# Substitutions in a minibinder against a bacterial glyoxalase-like domain-containing protein

The surface covered on this bacterial glyoxalase-like domain-containing protein runs from two helical segments across neighbouring loops and strands, mixing hydrophobic and charged side chains. A 68-residue minibinder meets it with three strands and their adjoining loops.

Target sequence: MAITLNHTIVPARDKVASARFFADIFGLRYDGEVGPFAPVRVNDSLTLDFGDDDGGFEAHHYAFLVDDAEFDAIFARVRAAGLPFASSPHGGFDNQISRYGRDGRRVYFPDPNGHFLELMTRVD

Starting binder: RNPDLSFATETVTIDGDSYYFIFDFKSGAARALKLAKRPKAINIDDASPPVRAAFERFVREMKAEAAQ

Backbone model:
């Protein structure tokens, strides 16, 4: 049995709005609050628990490995939503993706809390 | 505006700085981020008058759209 991250708390200024944003962009479901959280199930092993915080939290970075079809679908929604995006975590929002390695693609975009979300198609 | 999304966004550039606005149609919540090297949530009450005006226009337009 491998160690898997089963869930983690994502601090949010509005947990329900954050969960809806994440679910809509990633093509996932948001099915309502569970206790103090607004959960989004990312896959069979991971849930993100969005929780209200008064804004005293530092920005988080979440990187998601996706295949090319998932990248295309998610990035199409990023563009359709008019979200700003970046090719680099440090170079500002140039509205470009980055290509790396043989055929890897990577992109960064913000969530409503200023957390930096990343899609990547290759590990190397 | 994408009707399949529960939110709307706008990005504006004011005095050389980029800002990102987001509105959640169900709750009516709105947020503003300043885009620099990294995104940063801002308190709109502390923003310059033109940034605050742009945010207020965005929120007003999105509330009107939500009412349709």
């Amino acid at each position: 049995m491998a160690i898997t991250l089963n869930h983690t708390i994502v601090p949010a200024r509005d947990k329900v709005a954050s969960a809806r944003f994440f679910a809509d962009i990633f093509g996932l479901r948001y099915d309502g609050e569970v206790g103090p959280f607004a959960p989004v199930r990312v896959n069979d092993s991971l849930t993100l628990d969005f929780g209200d915080d008064d804004g005293g939290f530092e920005a988080h970075h979440y990187a998601f490995l996706v295949d090319d079809a998932e990248f295309d679908a998610i990035f199409a929604r990023v563009r359709a939503a008019g979200l700003p995006f970046a090719s680099s975590p440090h170079g500002g929002f140039d509205n470009q993706i980055s290509r790396y390695g043989r055929d890897g693609r990577r992109v960064y975009f913000p969530d409503p809390n200023g957390h930096f979300l990343e899609l990547m198609t290759r590990v190397d | 505006r994408n009707p399949d999304l529960s939110f709307a966004t706008e990005t504006v550039t004011i005095d050389g700085d980029s800002y990102y606005f987001i509105f959640d149609f169900k709750s009516g919540a709105a947020r503003a981020l300043k885009l620099a090297k990294r995104p940063k949530a801002i308190n709109i009450d502390d923003a310059s008058p033109p940034v605050r005006a742009a945010f207020e226009r965005f929120v007003r337009e999105m509330k009107a759209e939500a009412a349709q």

All structures here are computed, and every statement about binding is a prediction drawn from a modelled interface rather than a measurement. Each trial is made on the current lead, initially the starting binder, and compared with it. Substituted positions always belong to the binder.

## Trial 1: Asp24Gln

The binder's Asp24, on its second strand, rests against target Ala17 and forms a salt bridge with target Arg20. With glutamine here, predicted affinity decreases. The variant cannot be placed reliably on the target, but losing the charge that pairs with the arginine is a likely cause.

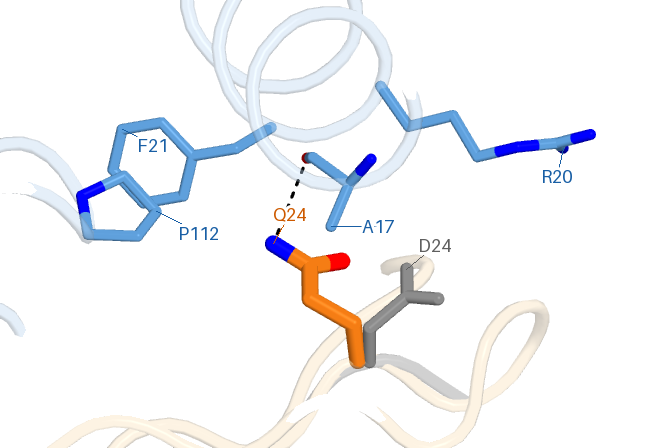
Asp24Gln, with the old side chain in gray, the new one in orange, and target Ala17, Arg20, Phe21 and Pro112 in blue. Each close-up shows one of several predicted models, with close polar atoms joined by dashes; the text goes by what most predictions agree on, which may be fewer bonds.

## Trial 2: Tyr20Lys

Lysine replaces Tyr20, a second-strand residue lying against target Leu83, Pro84 and Pro110. The result is a poorer predicted binder. Its position on the target is uncertain, though a charged group probably suits this nonpolar patch badly.

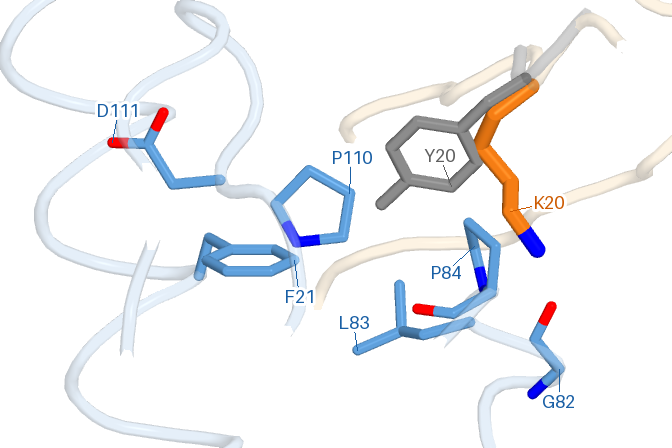
Tyr20Lys, laid onto the earlier design's pose, near target Leu83, Pro84 and Pro110.

## Trial 3: Ala36Leu

Ala36, a loop residue that only grazes target Gly92 and Phe93, becomes leucine. Predicted binding is reduced. No dependable model of the complex emerges, so contacts cannot explain the loss.

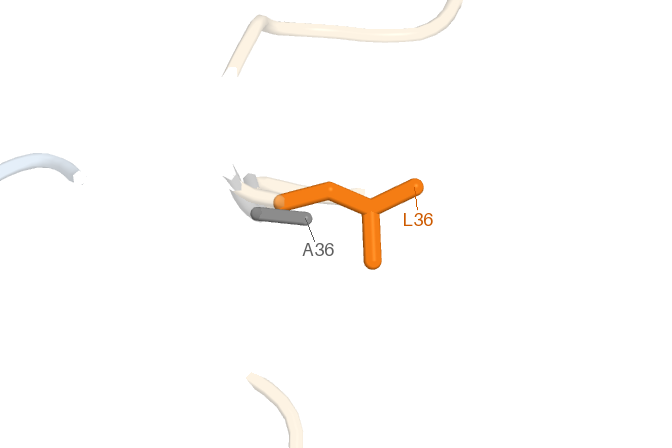
Ala36Leu, with no target residue close enough to be drawn.

## Trial 4: Phe7Tyr

Phe7, on the first strand, nestles among target Phe21, Ile25 and Ala81. Changing it to tyrosine is predicted to destabilize the complex. The new contacts are unresolved, but the added hydroxyl may be hard to accommodate among these hydrophobic helix residues.

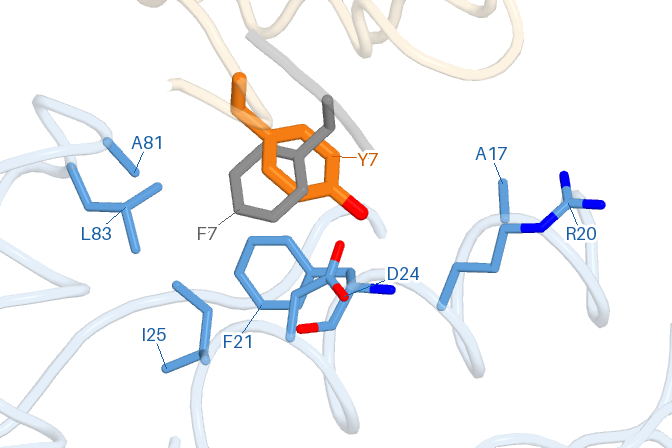
Phe7Tyr with target Phe21, Ile25, Ala81 and Leu83.

## Trial 5: Phe7Trp + Arg38Tyr

Tryptophan replaces Phe7 in that same hydrophobic pocket, while tyrosine replaces Arg38, a loop residue touching target Phe116. This variant is expected to be a weaker binder. Its binding mode is unclear, and the trial cannot divide the loss between the two substitutions.

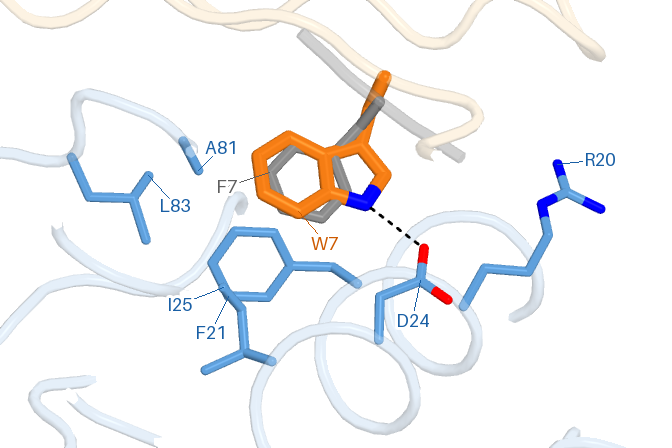
Phe7Trp with target Phe21, Asp24, Ile25 and Ala81.

## Trial 6: Phe7Asn

A small polar asparagine takes the place of the ring that contacts target Phe21, Ile25 and Ala81. Predicted affinity decreases. There is no trustworthy placement to inspect, but an amide would presumably leave the nonpolar pocket underfilled.

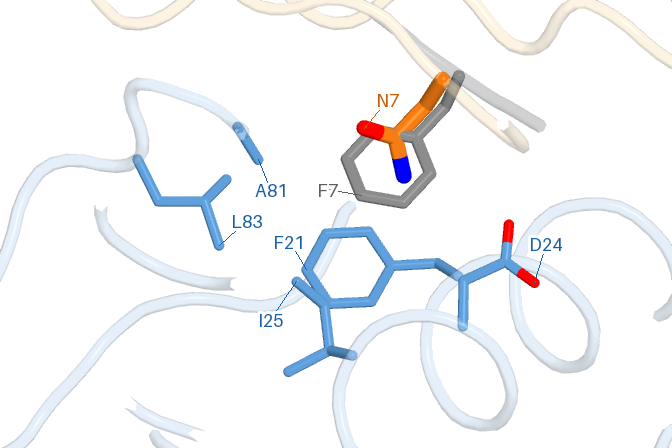
Phe7Asn, laid onto the earlier design's pose, near target Phe21, Ile25 and Ala81.

## Trial 7: Arg31Phe

Arg31, on the third strand, leans on target Arg13 and hydrogen bonds to its backbone, bringing two positive charges close together. With phenylalanine here, predicted affinity increases greatly, and the variant becomes the current lead.

The ring lies against target Asp14, Ala17 and Pro112. Binder Ala29 also gains contact with target Asp14, while binder Ser6 and Ile22 lose their packing against target Arg20 and Phe21, respectively. Relief of charge repulsion and new nonpolar packing probably outweigh the lost hydrogen bond.

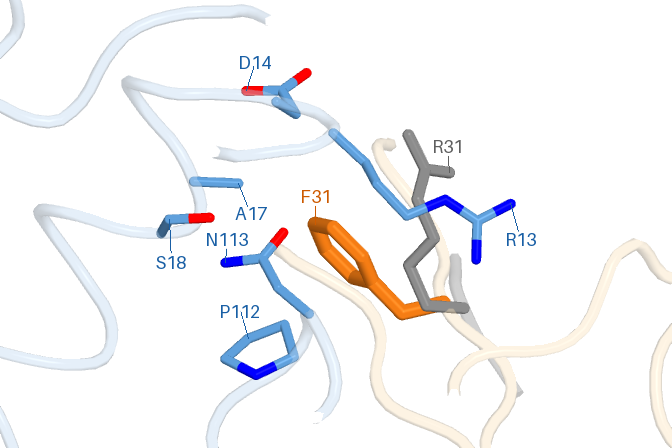
Arg31Phe with target Arg13, Asp14, Ala17 and Pro112.

## Trial 8: Phe7Trp

Tryptophan, this time alone, replaces Phe7 against target Phe21, Ile25 and Ala81. Predicted binding is sharply reduced. The larger ring keeps those partners, reaches target Leu83 and hydrogen bonds to target Asp24, but binder Ser6 loses its hydrogen bonds to that aspartate. The new contacts seem to come at the expense of the neighbouring serine's.

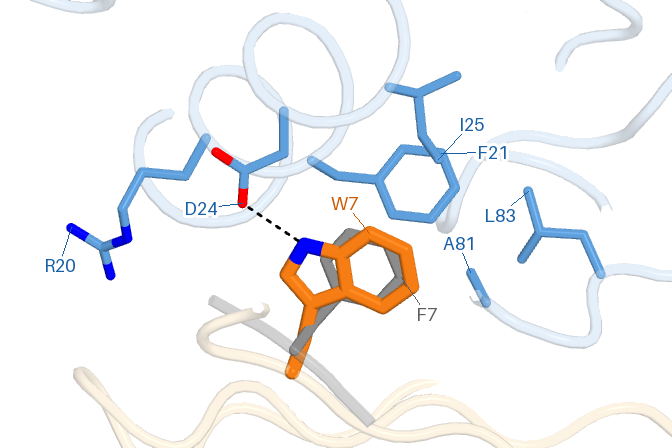
Phe7Trp with target Phe21, Asp24, Ile25, Ala81 and Leu83.

## Trial 9: Phe7Leu + Ala29Pro

Phe7 becomes leucine in the helical pocket, and Ala29, which touches target Asp14 from the third strand, becomes proline. The pair gives a far poorer predicted binder, with no well-defined position on the target. Leucine may underfill the pocket and proline may distort the strand, but their effects are not separated here.

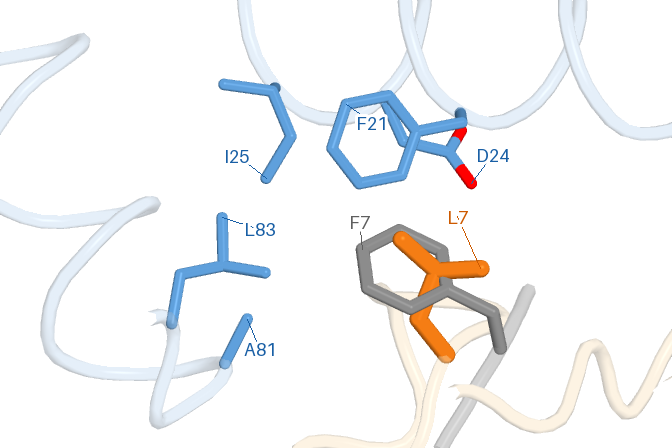
Phe7Leu with target Phe21, Ile25, Ala81 and Leu83.

## Trial 10: Ala29Asp

Aspartate replaces Ala29, which sits against target Asp14. The substitution is predicted to destabilize the complex. Two negative charges now lie close together, and their repulsion likely costs more than is gained from a new hydrogen bond between binder Arg38 and the backbone of target Pro89.

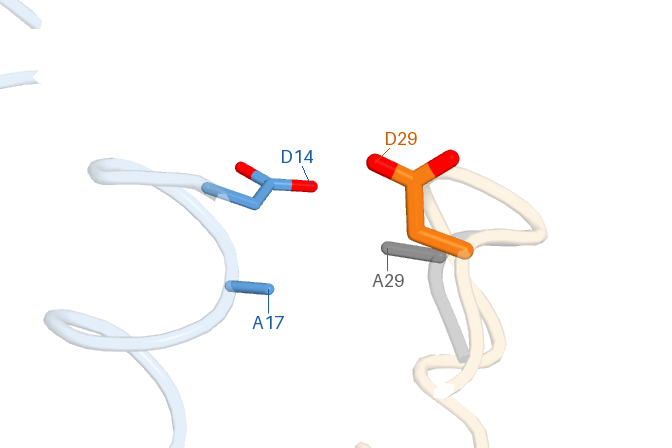
Ala29Asp with target Asp14 and Ala17.

## Trial 11: Leu5His

Leu5, in the loop before the first strand, contacts target Asp24 and Ala81. With histidine in its place, predicted affinity decreases steeply. The more polar side chain makes no lasting contact with the target, suggesting that this position depends on hydrophobic packing.

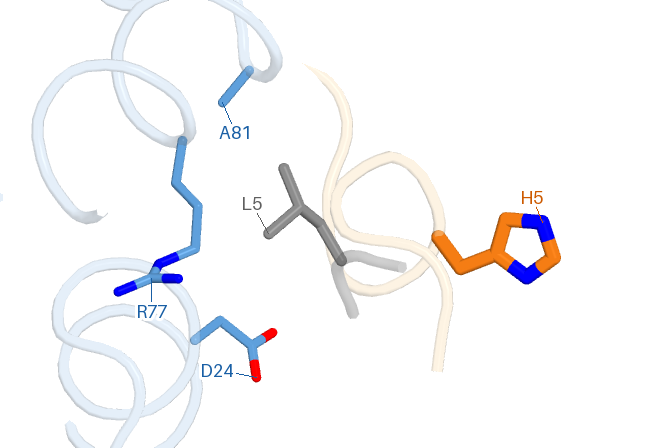
Leu5His with target Asp24, Arg77 and Ala81.

## Trial 12: Leu5Phe + Ala36Gly

Phenylalanine replaces Leu5 beside target Asp24 and Ala81, and glycine replaces Ala36, which brushes target Gly92 and Phe93. Predicted binding is improved, and both substitutions join Arg31Phe in the current lead.

Phe5 lies along target Arg77, Ala80 and Ala81, and binder Ser6 regains contact with target Arg20. Gly36 remains as peripheral as the alanine. The ring's fit against the helix is a plausible explanation, although neither substitution is tested alone.

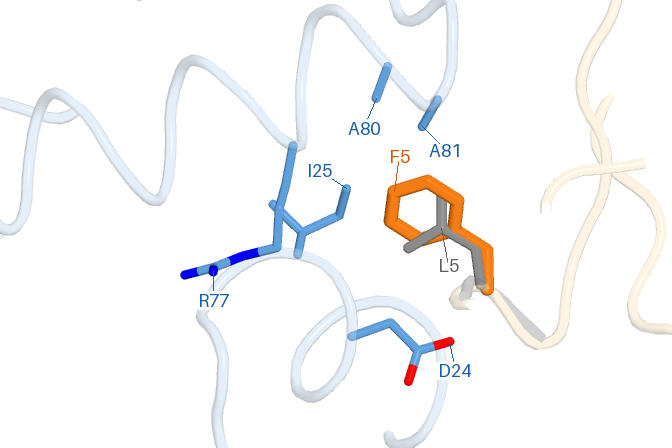
Leu5Phe with target Asp24, Arg77, Ala80 and Ala81.

## Trial 13: Asp4Glu

Asp4, a loop residue in glancing contact with target Asp24, is lengthened to glutamate. Predicted binding is essentially unchanged, so the current lead keeps aspartate. Glutamate has the same charge and equally faint contact, which probably explains the tolerance.

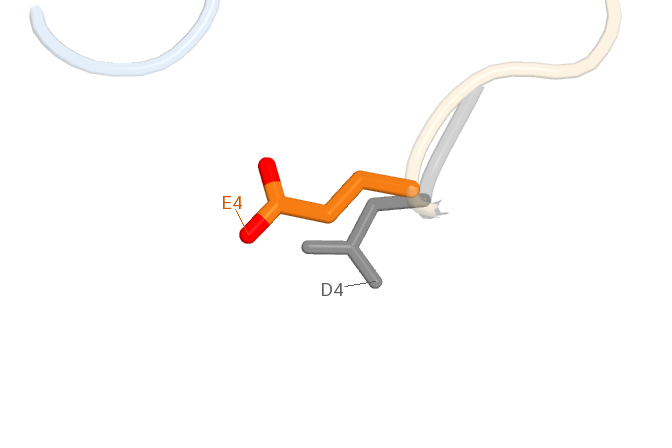
Asp4Glu, with no target residue near enough to be shown.

## Trial 14: Ala30Ser

Serine replaces Ala30, a third-strand residue with no persistent target contact. Predicted affinity stays about level, and the substitution is not carried forward. Serine does not engage the target either, so its hydroxyl apparently adds nothing to the interface.

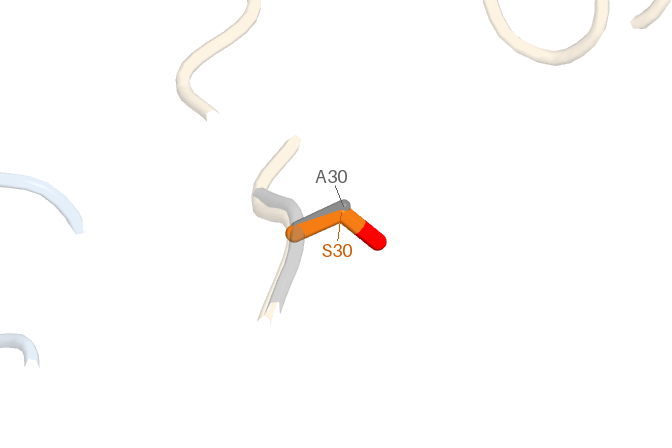
Ala30Ser, with no target residue close enough to appear.

## Trial 15: Phe5Tyr

Tyrosine adds a hydroxyl to Phe5, the ring lying on target Arg77, Ala80 and Ala81. The variant is expected to be a much weaker binder. It keeps those contacts and even hydrogen bonds to the backbone of target Arg77, while binder Lys37 loses touch with target His90. Removing water from the hydroxyl may be costly, but the contacts do not clearly explain so large a drop.

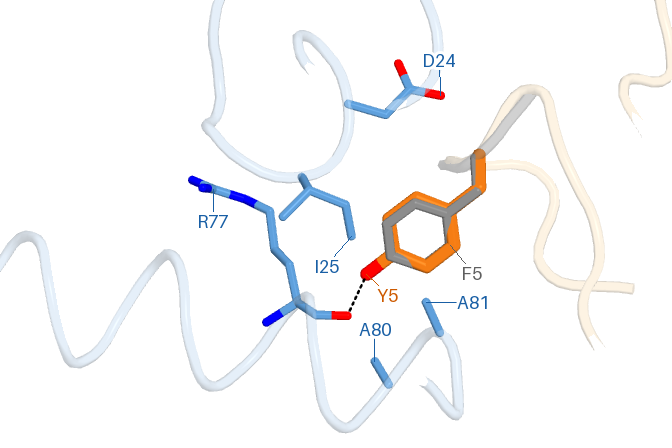
Phe5Tyr with target Arg77, Ala80 and Ala81.

## Trial 16: Phe7Leu

In the current lead, Phe7 touches target Leu83 as well as Phe21, Ile25 and Ala81. Leucine here, with no accompanying substitution, is predicted to destabilize the complex severely. No reliable arrangement is found, and the result suggests that hydrophobicity without the ring's shape is insufficient.

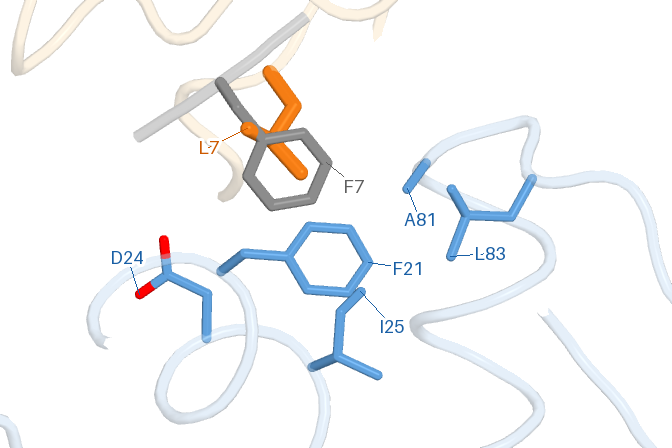
Phe7Leu beside target Phe21, Ile25, Ala81 and Leu83.

## Trial 17: Phe7Ile

Branched isoleucine replaces Phe7 among those same target residues. Predicted binding is greatly reduced. Ile7 reaches only target Phe21, and binder Phe5 trades target Ala81 for Asp24 and Ile25. Binder Ser6 loses its contact with target Arg20 and its backbone hydrogen bond to target Asp24. A poorly filled pocket appears to unsettle the adjacent loop.

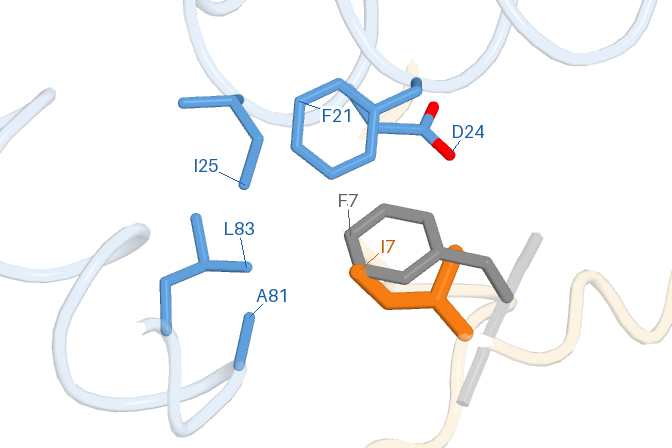
Phe7Ile with target Phe21, Asp24, Ile25 and Ala81.

## Trial 18: Asp24Ser

Serine replaces the binder's Asp24, which touches target Ala17 and pairs with target Arg20. Predicted affinity decreases. Serine hardly reaches the alanine and forms no salt bridge, and binder Lys37 loses contact with target His90. As with glutamine, the missing negative charge is the likely cause.

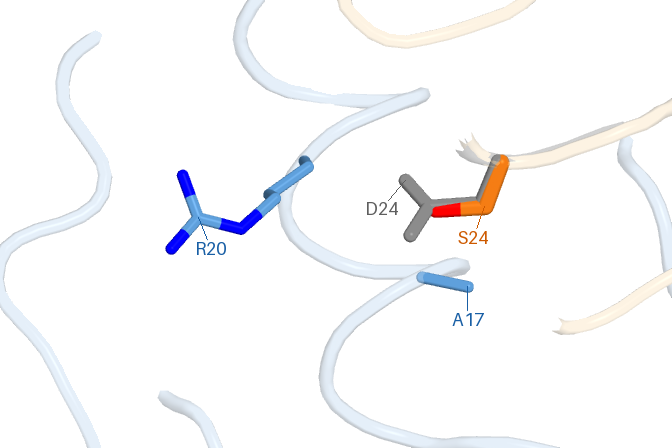
Asp24Ser with target Ala17 and Arg20.

## Trial 19: Tyr20Leu

Leucine replaces Tyr20 over target Leu83, Pro84 and Pro110. The variant is a better predicted binder and becomes the current lead. Leu20 retains only the contact with Pro84, so its contacts do not account for the gain. Taken with the lysine result, this may reflect a preference for a compact, wholly nonpolar side chain.

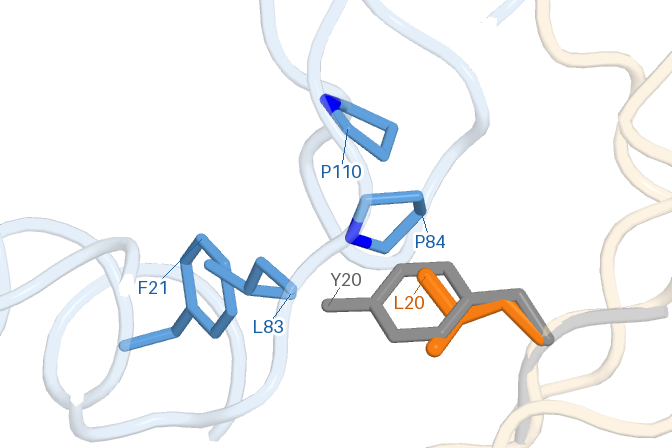
Tyr20Leu with target Phe21, Leu83, Pro84 and Pro110.

## Final design: Leu5Phe + Tyr20Leu + Arg31Phe + Ala36Gly

The best design overall carries these four substitutions. Its interface is modelled with confidence, and it is expected to be a much stronger binder than the starting design.

Final binder: RNPDFSFATETVTIDGDSYLFIFDFKSGAAFALKLGKRPKAINIDDASPPVRAAFERFVREMKAEAAQ

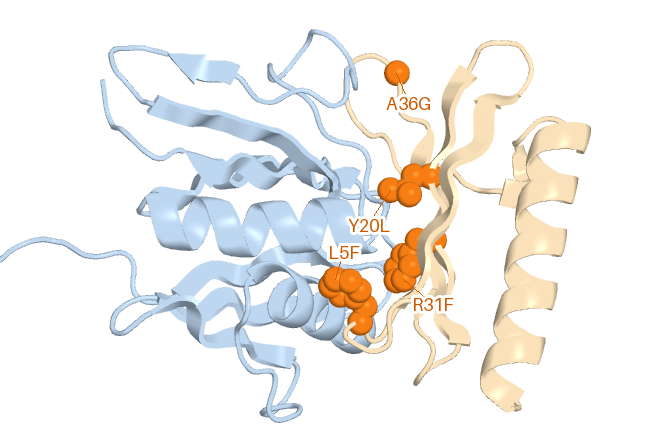
The whole final complex, with the target in pale blue, the binder in pale orange and the side chains that differ from the start as orange spheres.

## What this target wants from a binder

The predictions favor well-fitted nonpolar side chains at binder positions 5, 7, 20 and 31. Phenylalanine at 7, against target Phe21, Ile25 and Ala81, is preferred to every larger, smaller or more polar replacement tried. Phenylalanine at 31, on target Asp14, Ala17 and Pro112, brings the largest predicted gain. Leucine is favored at 20, beside target Pro84, and phenylalanine at 5 is favored in combination with glycine at 36.

Among polar contacts, the predictions favor aspartate at binder position 24 for its salt bridge to target Arg20, and the hydrogen bonds from binder Ser6 to target Asp24 appear worth preserving. Binder Leu33, Leu35 and Pro39 cover target Pro84, Phe93, Pro110, Gly114 and Phe116, although no trial tests them. Binder positions 4 and 30 tolerate the conservative changes tried.

The predictions disfavor like charges beside target Arg13 or Asp14, polar groups at binder positions 5 and 7, lysine at 20 and a bulky leucine at 36. Extra contacts alone are a poor guide: tryptophan at 7 and tyrosine at 5 each form a new hydrogen bond, yet both greatly reduce predicted binding.